The target was a bacterial PqqD family protein.

Target sequence: MIHPFTFRVSVAPDVLFQVMGEEAVMLNLKTELYLGLDAMGTRMWLLLTESPSIQLAYDSLLEEYDVEPARLERELNEFIDKLLEQSLIELGPGELSTSGMPR

Starting nanobody, numbered sequentially along the chain: EVQLVESGGGVVQPGGSLRLSCAASGFTLSDYDMYWYRQAAGIERELIARIGRDGRILYVDSVKGRFTISRDNSENTMYLQMNSLRAEDTGLYYCAKSSGGRGHRLYDLIWGQGTLVTVSS

Co-folded model of the target and the binder:
């Protein structure tokens, strides 16, 4: 799925995260699943969950890595899809969203 | 069929040593990132150490300098040498294998059954 990069990413409730070197491990307490992140997955997670928007995380990743913009966009969307599938994150409109209509 | 079998657990006094083994079958151990975790009663499993397929080794701070992870690729076996054991090291020790190969950003862990380590006087 293609996600609006104006959206922000929040860590889901009951997710534990621990950096180990350049990599990380996670525990979803609700699902009781133990998961791992490789080095780039760890940077994607940190930037996604610490940035006000997906766009800012994306911009930081472009600066850090020698990667083509279209490839990074595709890989970041795929990563977000996987995080959603595992109930590790929630998506929401960014701070500047003007969507006030509930649906 | 992927299997991980831990062994080498037991009862030791504080300050003692144990060497744990993780025998792998159904896959080549050096092709995957491998982990040691432990679990004290009533809490979640805690990462202790990792050896990557590239040979890079990482430890959590609580075991640095006391524990040594290694592997013997000819025996398809990973080891954890535990020295200067403390009461807080008591728990069920698991080895784990990453489920994904190169290029997986997010992956599950595959576990053995665990081997019990008890540090008590």
């Amino acid at each position: 799925m293609i996600h609006p990069f104006t959206f922000r990413v929040s860590v889901a409730p009951d997710v534990l995260f621990q950096v180990m070197g350049e990599e990380a491990v996670m525990l979803n307490l609700k699902t009781e699943l133990y998961l791992g992140l490789d080095a780039m997955g760890t940077r994607m997670w940190l930037l996604l969950t610490e940035s006000p928007s997906i766009q800012l995380a994306y911009d930081s990743l472009l600066e850090e890595y020698d990667v083509e913009p279209a490839r990074l966009e595709r890989e970041l969307n795929e990563f977000i899809d996987k995080l959603l599938e595992q109930s590790l994150i929630e998506l929401g409109p960014g701070e500047l969203s003007t969507s006030g209509m509930p649906r | 069929e992927v299997q991980l079998v831990e062994s080498g657990g037991g009862v030791v006094q504080p300050g003692g040593s144990l060497r744990l083994s993780c025998a792998a079958s159904g896959f080549t151990l050096s092709d995957y990132d491998m982990y040691w975790y432990r679990q004290a009663a009533g809490i979640e499993r805690e990462l202790i150490a990792r050896i990557g397929r590239d040979g890079r080794i990482l430890y959590v701070d609580s075991v640095k300098g006391r524990f040594t992870i290694s592997r013997d690729n000819s025996e398809n076996t990973m080891y954890l040498q535990m020295n200067s054991l403390r009461a807080e090291d008591t728990g069920l020790y698991y080895c784990a294998k990453s489920s994904g190969g190169r290029g997986h950003r997010l992956y599950d862990l595959i576990w053995g059954q665990g081997t019990l380590v008890t540090v008590s006087s």

None of these binders was made or tested, so every structure and binding effect here is a computed prediction.

Introduced into the starting nanobody, R to P at position 105 in CDR3 produced no net change in predicted binding. Proline kept the backbone hydrogen bond to target D38 and the contact with F79, but traded the salt bridge to E75 and the contact with G41 for packing against M44. The new hydrophobic contact may have offset the lost charge pair. The starting sequence remained the baseline.

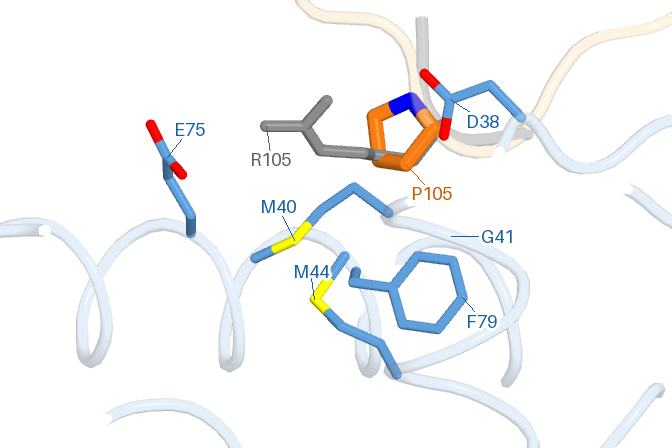
R to P at position 105, with the old side chain gray, the new one orange, and target residues including D38, M44, E75 and F79 blue. Throughout, dashed lines are the polar contacts of just the one model drawn; only those that persist from model to model count as bonds in the text.

Following R to M at position 105 and D to E at position 108, both in CDR3, predicted binding was enhanced. Methionine gave up the salt bridge but kept the backbone bond, and lay against target D38, M40, G41, M44 and F79, a largely nonpolar patch suited to a flexible hydrophobic chain. Binder D108 had only grazed target Y34 and L35, whereas the longer glutamate hydrogen bonded to target Q86. Either substitution could have been responsible, and both entered the baseline.

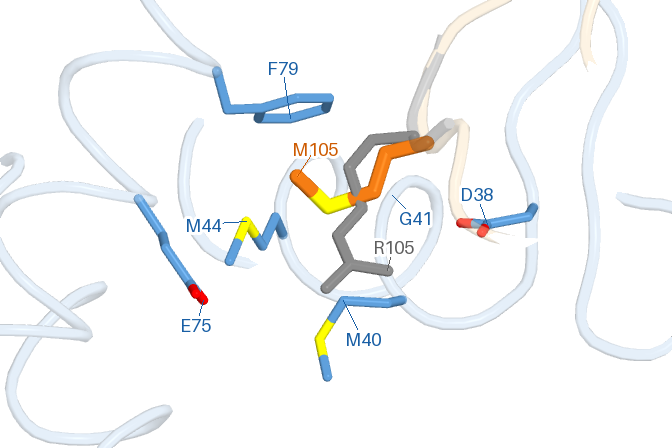
R to M at position 105, beside target D38, M40, G41, M44, E75 and F79.

The next step was Y to V at position 107 in CDR3, and modelled binding held. Valine preserved the backbone hydrogen bond and packing with target G36. It lost target L37, while binder L109 picked up target L35. An aromatic ring therefore seemed dispensable here, though the baseline kept tyrosine.

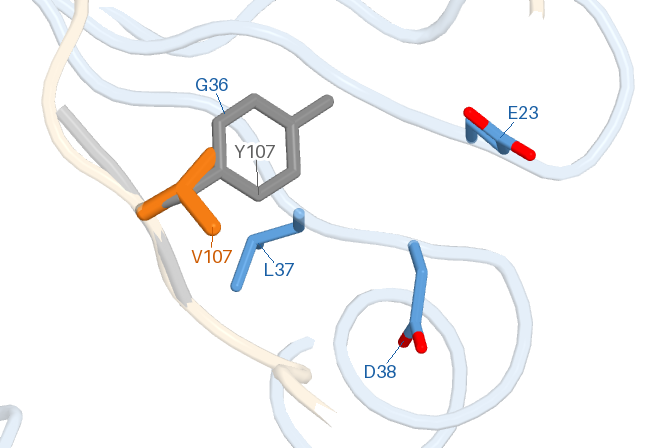
Y to V at position 107, near target G36, L37 and D38.

As for L to V at position 106 in CDR3, it weakened predicted affinity. Leucine had nestled among target L35, L37, K82, L83 and L88. The shorter valine retained L37 and K82 and met F79, but no longer reached the other leucines, suggesting that it underfilled this hydrophobic pocket. Leucine stayed.

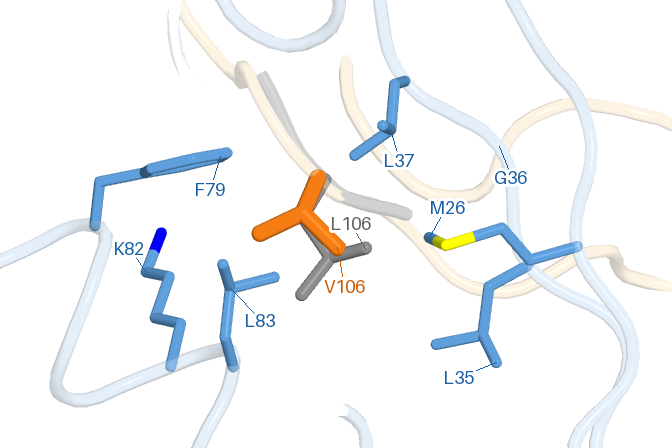
L to V at position 106, among target L35, L37, F79, K82 and L83.

Carrying L to D at position 106, the binder was predicted to interact far more weakly than the baseline. It could not be placed reliably on the target, so there were no new contacts to interpret. The likely problem was the cost of burying a carboxylate among the target's leucines, even with K82 nearby. The substitution was dropped.

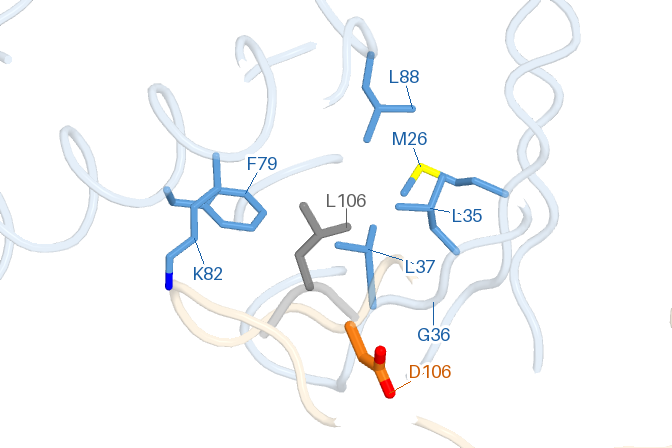
L to D at position 106, with the variant laid onto the earlier design's pose near target L35, L37, K82 and L88.

Due to L to Y at position 106, the computed interaction was undermined. Tyrosine touched target L35, F79 and K82 but lost L37, L83 and L88. Neighbouring binder M105 also stopped packing against target D38 and M40, and new hydrogen bonds elsewhere apparently did not compensate. The bulky ring probably fitted the pocket less well than leucine, which was retained.

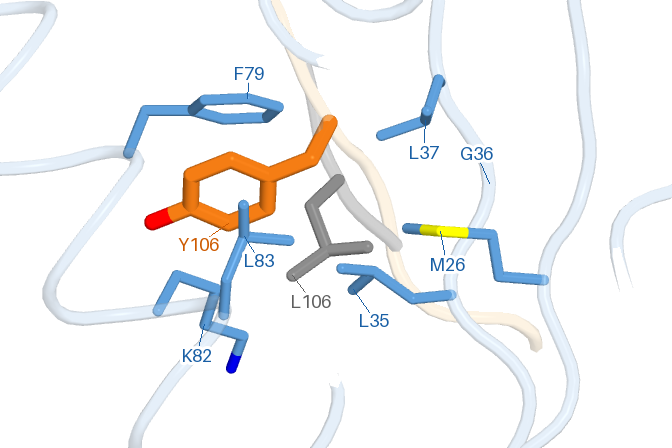
L to Y at position 106, with target L35, L37, F79, K82 and L83.

Introduced together into the baseline, Y to E at position 35 in CDR1 and L to Y at position 58 in CDR2 produced a large loss in predicted binding. Binder Y35 had brushed target V25, while glutamate found no lasting partner. Binder L58 had rested against target M20, while tyrosine only skimmed M20 and G21. The bond from binder E108 to target Q86 also disappeared. A charge beside a nonpolar surface or poorer packing could each have hurt, and neither substitution was kept.

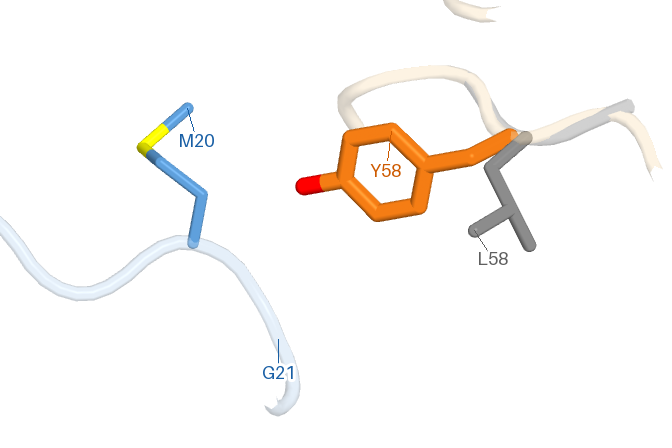
L to Y at position 58, with the old binder laid onto the new pose beside target M20 and G21.

Following Y to G at position 107, predicted binding was sharply reduced. The backbone bond to target G36 survived, but packing against G36 and L37 vanished, as did the bond from binder E108 to target Q86. Since valine had been tolerated, this position seemed to need some side chain to cover the target strand or restrain the loop. The baseline was unchanged.

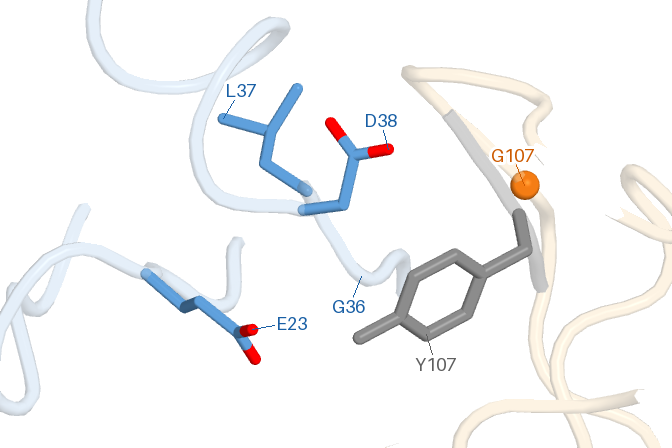
Y to G at position 107, near target G36, L37 and D38.

Next came L to S at position 106, and modelled binding worsened greatly. Where leucine had sat in the target's hydrophobic pocket, the serine variant gave no trustworthy bound arrangement and was discarded. Serine is uncharged, so the result suggested that losing nonpolar bulk here was damaging even without adding a charge.

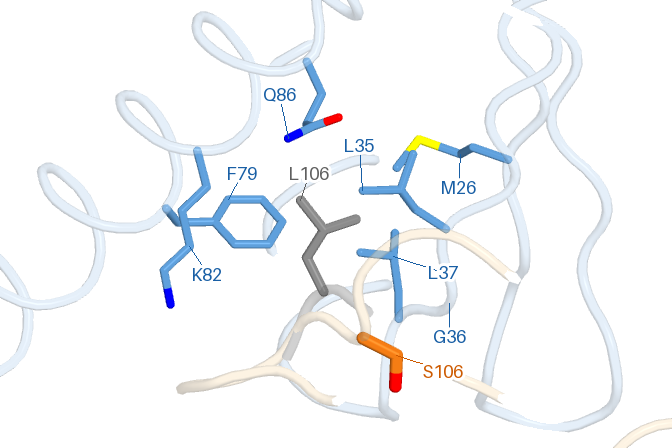
L to S at position 106, with target L35, L37, F79, K82 and Q86.

As for H to G at position 104 in CDR3, it lowered predicted affinity. Both residues made only glancing contact with target D38, so the contacts did not explain the loss. Glycine may have made the loop more flexible and costlier to order. Histidine stayed.

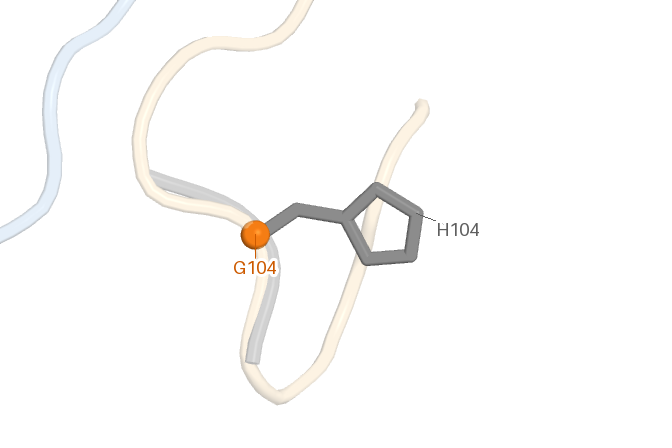
H to G at position 104, with no target residue close enough to be drawn.

Carrying R to Y at position 56 in CDR2 and M to L at position 105, the binder formed a much weaker predicted interaction than the baseline. Arginine's salt bridge to target E22 was lost, and tyrosine made no steady contact in its place. Leucine reproduced methionine's contacts apart from the packing against target D38. That pointed toward the salt bridge as the larger loss, but the substitutions were not separated. Both were dropped.

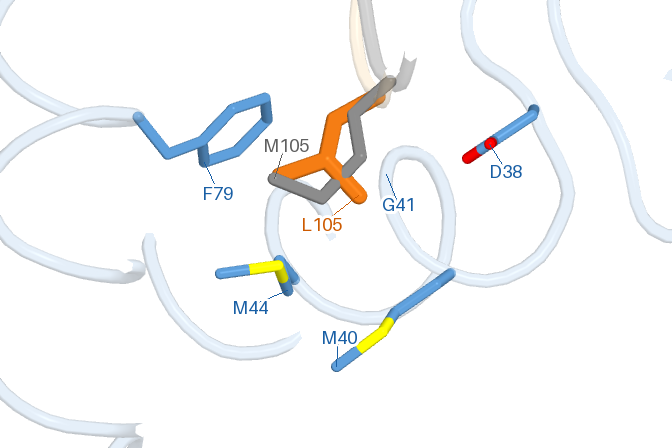
M to L at position 105, beside target D38, M40, G41, M44 and F79.

Due to M to D at position 105, the modelled interaction was weakened. Aspartate held the backbone bond, touched target M44 and F79, and formed a salt bridge with K82, but lost packing against D38, M40 and G41. The new charge pair presumably did not repay the reduced coverage and the cost of stripping water from a short acidic side chain. Methionine was retained.

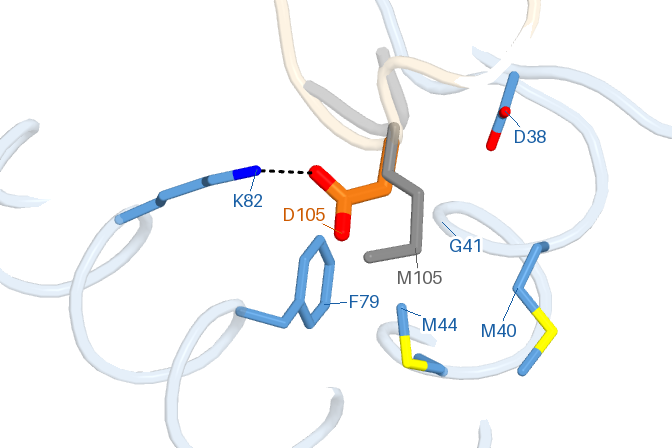
M to D at position 105, with target D38, M40, M44, F79 and K82.

Introduced into the baseline, L to N at position 58 produced a gain in predicted binding and was carried forward. Both side chains lay against target M20, so the contacts offered no explanation. One possibility was that a compact polar residue suited a partly exposed site while still touching the methionine.

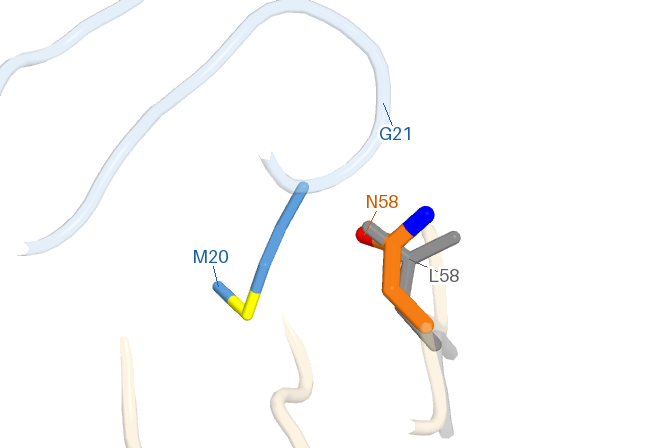
L to N at position 58, beside target M20 and G21.

Following D to T at position 33 in CDR1, predicted binding was enhanced. Aspartate had placed a negative charge close to target E23, whereas neutral threonine made only light contact with it. Binder V60 also settled against target M20. Relief of charge repulsion was the simplest reading, and threonine joined the baseline.

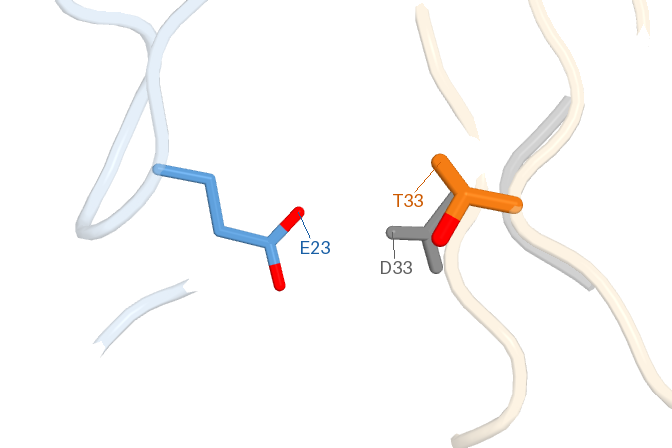
D to T at position 33, near target E23.

The next substitution was Y to G at position 59 in CDR2, and computed binding held. Either residue only brushed target M20, so the ring probably contributed little to the interface. Binder L106 gained contact with target L83 without a clear benefit, and the baseline kept tyrosine.

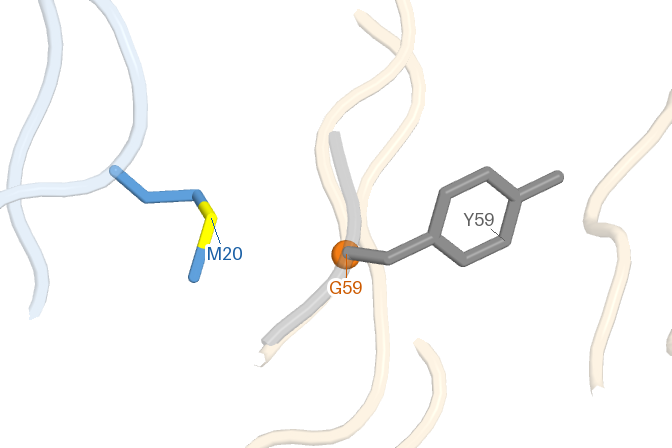
Y to G at position 59, near target M20.

As for M to G at position 105, it greatly weakened predicted affinity and was not kept. Glycine still made the backbone bond to target D38, but all of this position's packing against D38, M40, G41, M44 and F79 was gone. The backbone bond alone appeared insufficient, and added loop flexibility may have compounded the loss.

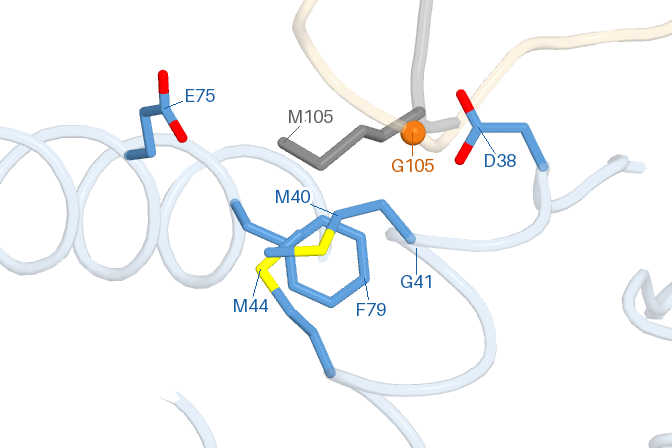
M to G at position 105, with target D38, M40, G41, M44 and F79.

Carrying L to R at position 109 in CDR3, the binder was expected to interact far more weakly than the baseline. Arginine preserved the backbone hydrogen bond and packing with target Y34. However, both this position and binder L106 lost target L35, which binder E108 touched instead. A long, charged side chain seemed to disturb the hydrophobic packing along this strand, and leucine stayed.

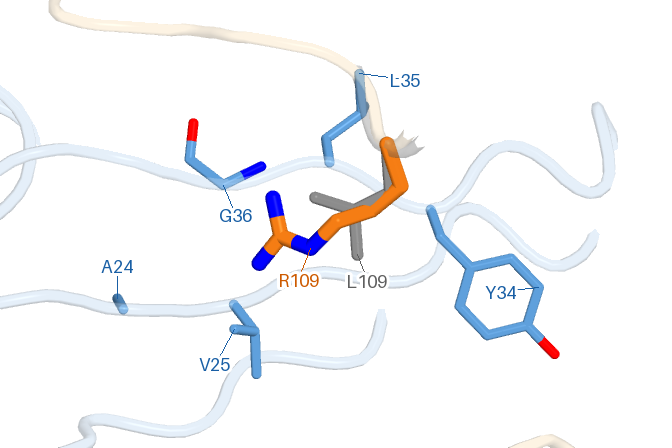
L to R at position 109, beside target V25, Y34, L35 and G36.

Due to L to S at position 106 together with Y to I at position 107, the predicted interaction was severely undermined. The loop slipped by a residue: binder S106 took over the backbone bond to target G36 from position 107, and binder H104 took over the one to target D38 from M105. Isoleucine moved against target L35, K82 and Q86, partly replacing the missing leucine. The shift may have reflected the pocket's preference for a hydrophobic occupant. Neither substitution was retained.

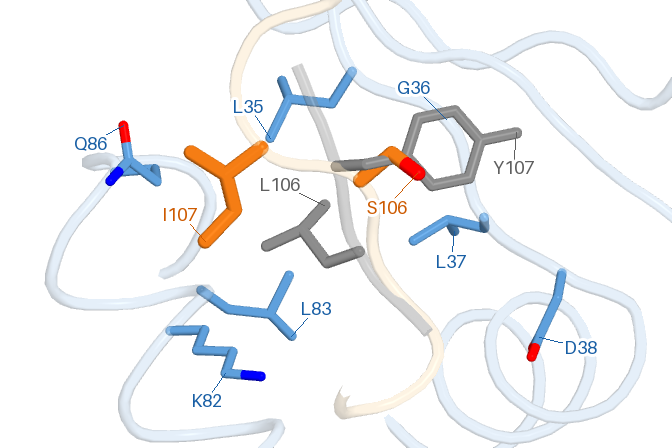
L to S at position 106 and Y to I at position 107, with target L35, G36, D38, K82 and Q86.

Introduced into the baseline, H to S at position 104 produced no net change in predicted binding. Like histidine, serine only grazed target D38, and binder L106 gained contact with target L83. Set beside the glycine result, this suggested that position 104 mattered more for loop conformation than for any particular contact. Histidine stayed.

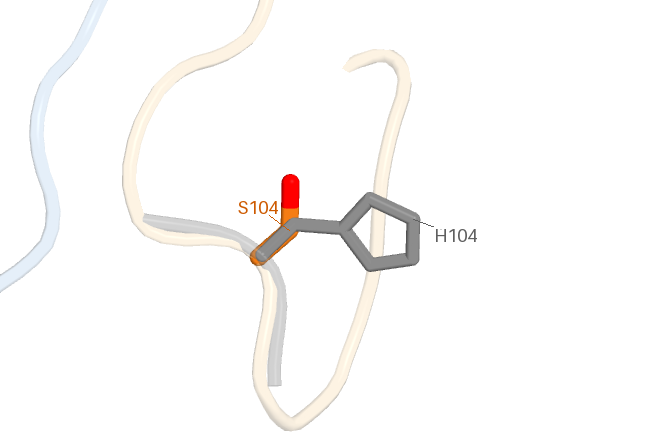
H to S at position 104, with no target residue near enough to show.

The best design overall combined D to T at position 33, L to N at position 58, R to M at position 105 and D to E at position 108. It was predicted to bind far better than the start, with a confidently modelled interface.

Its sequence: EVQLVESGGGVVQPGGSLRLSCAASGFTLSDYTMYWYRQAAGIERELIARIGRDGRINYVDSVKGRFTISRDNSENTMYLQMNSLRAEDTGLYYCAKSSGGRGHMLYELIWGQGTLVTVSS

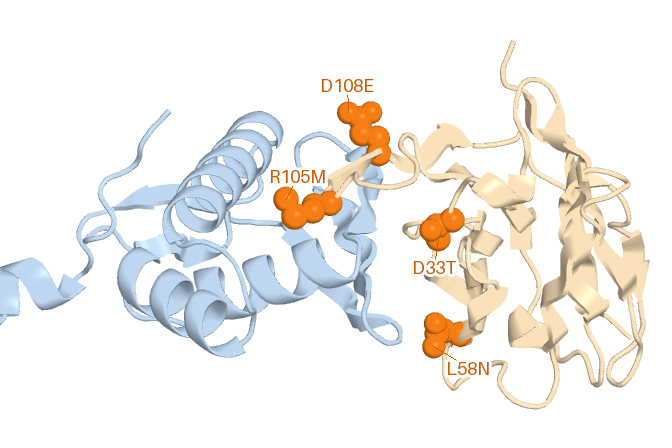
The whole final complex, with the target pale blue, the binder pale orange, and side chains that differ from the start as orange spheres.

Taken together, the predictions favored a CDR3 running along the target's strand, with binder positions 105, 107 and 109 making backbone hydrogen bonds to target D38, G36 and Y34, respectively. Binder position 106 did best with leucine in the pocket around target L35, L37, K82 and L88, where smaller, larger and especially polar replacements all fared worse. The favored binder also had methionine at 105 across target M40, M44 and F79, tyrosine or valine at 107, and leucine at 109. Glutamate at 108 reached target Q86, although its benefit was never isolated.

Outside that loop, the favored design set binder R50 and R56 against target E23 and E22, with neutral threonine at 33 and asparagine at 58. Binder Y35, L47 and V60 covered the patch formed by target M20 and V25, while binder Y37, R45 and W111 surrounded target Y34. The predictions argued against an acidic residue near target E23, aspartate at binder position 105 or 106, arginine at 109, and glycine at 104, 105 or 107.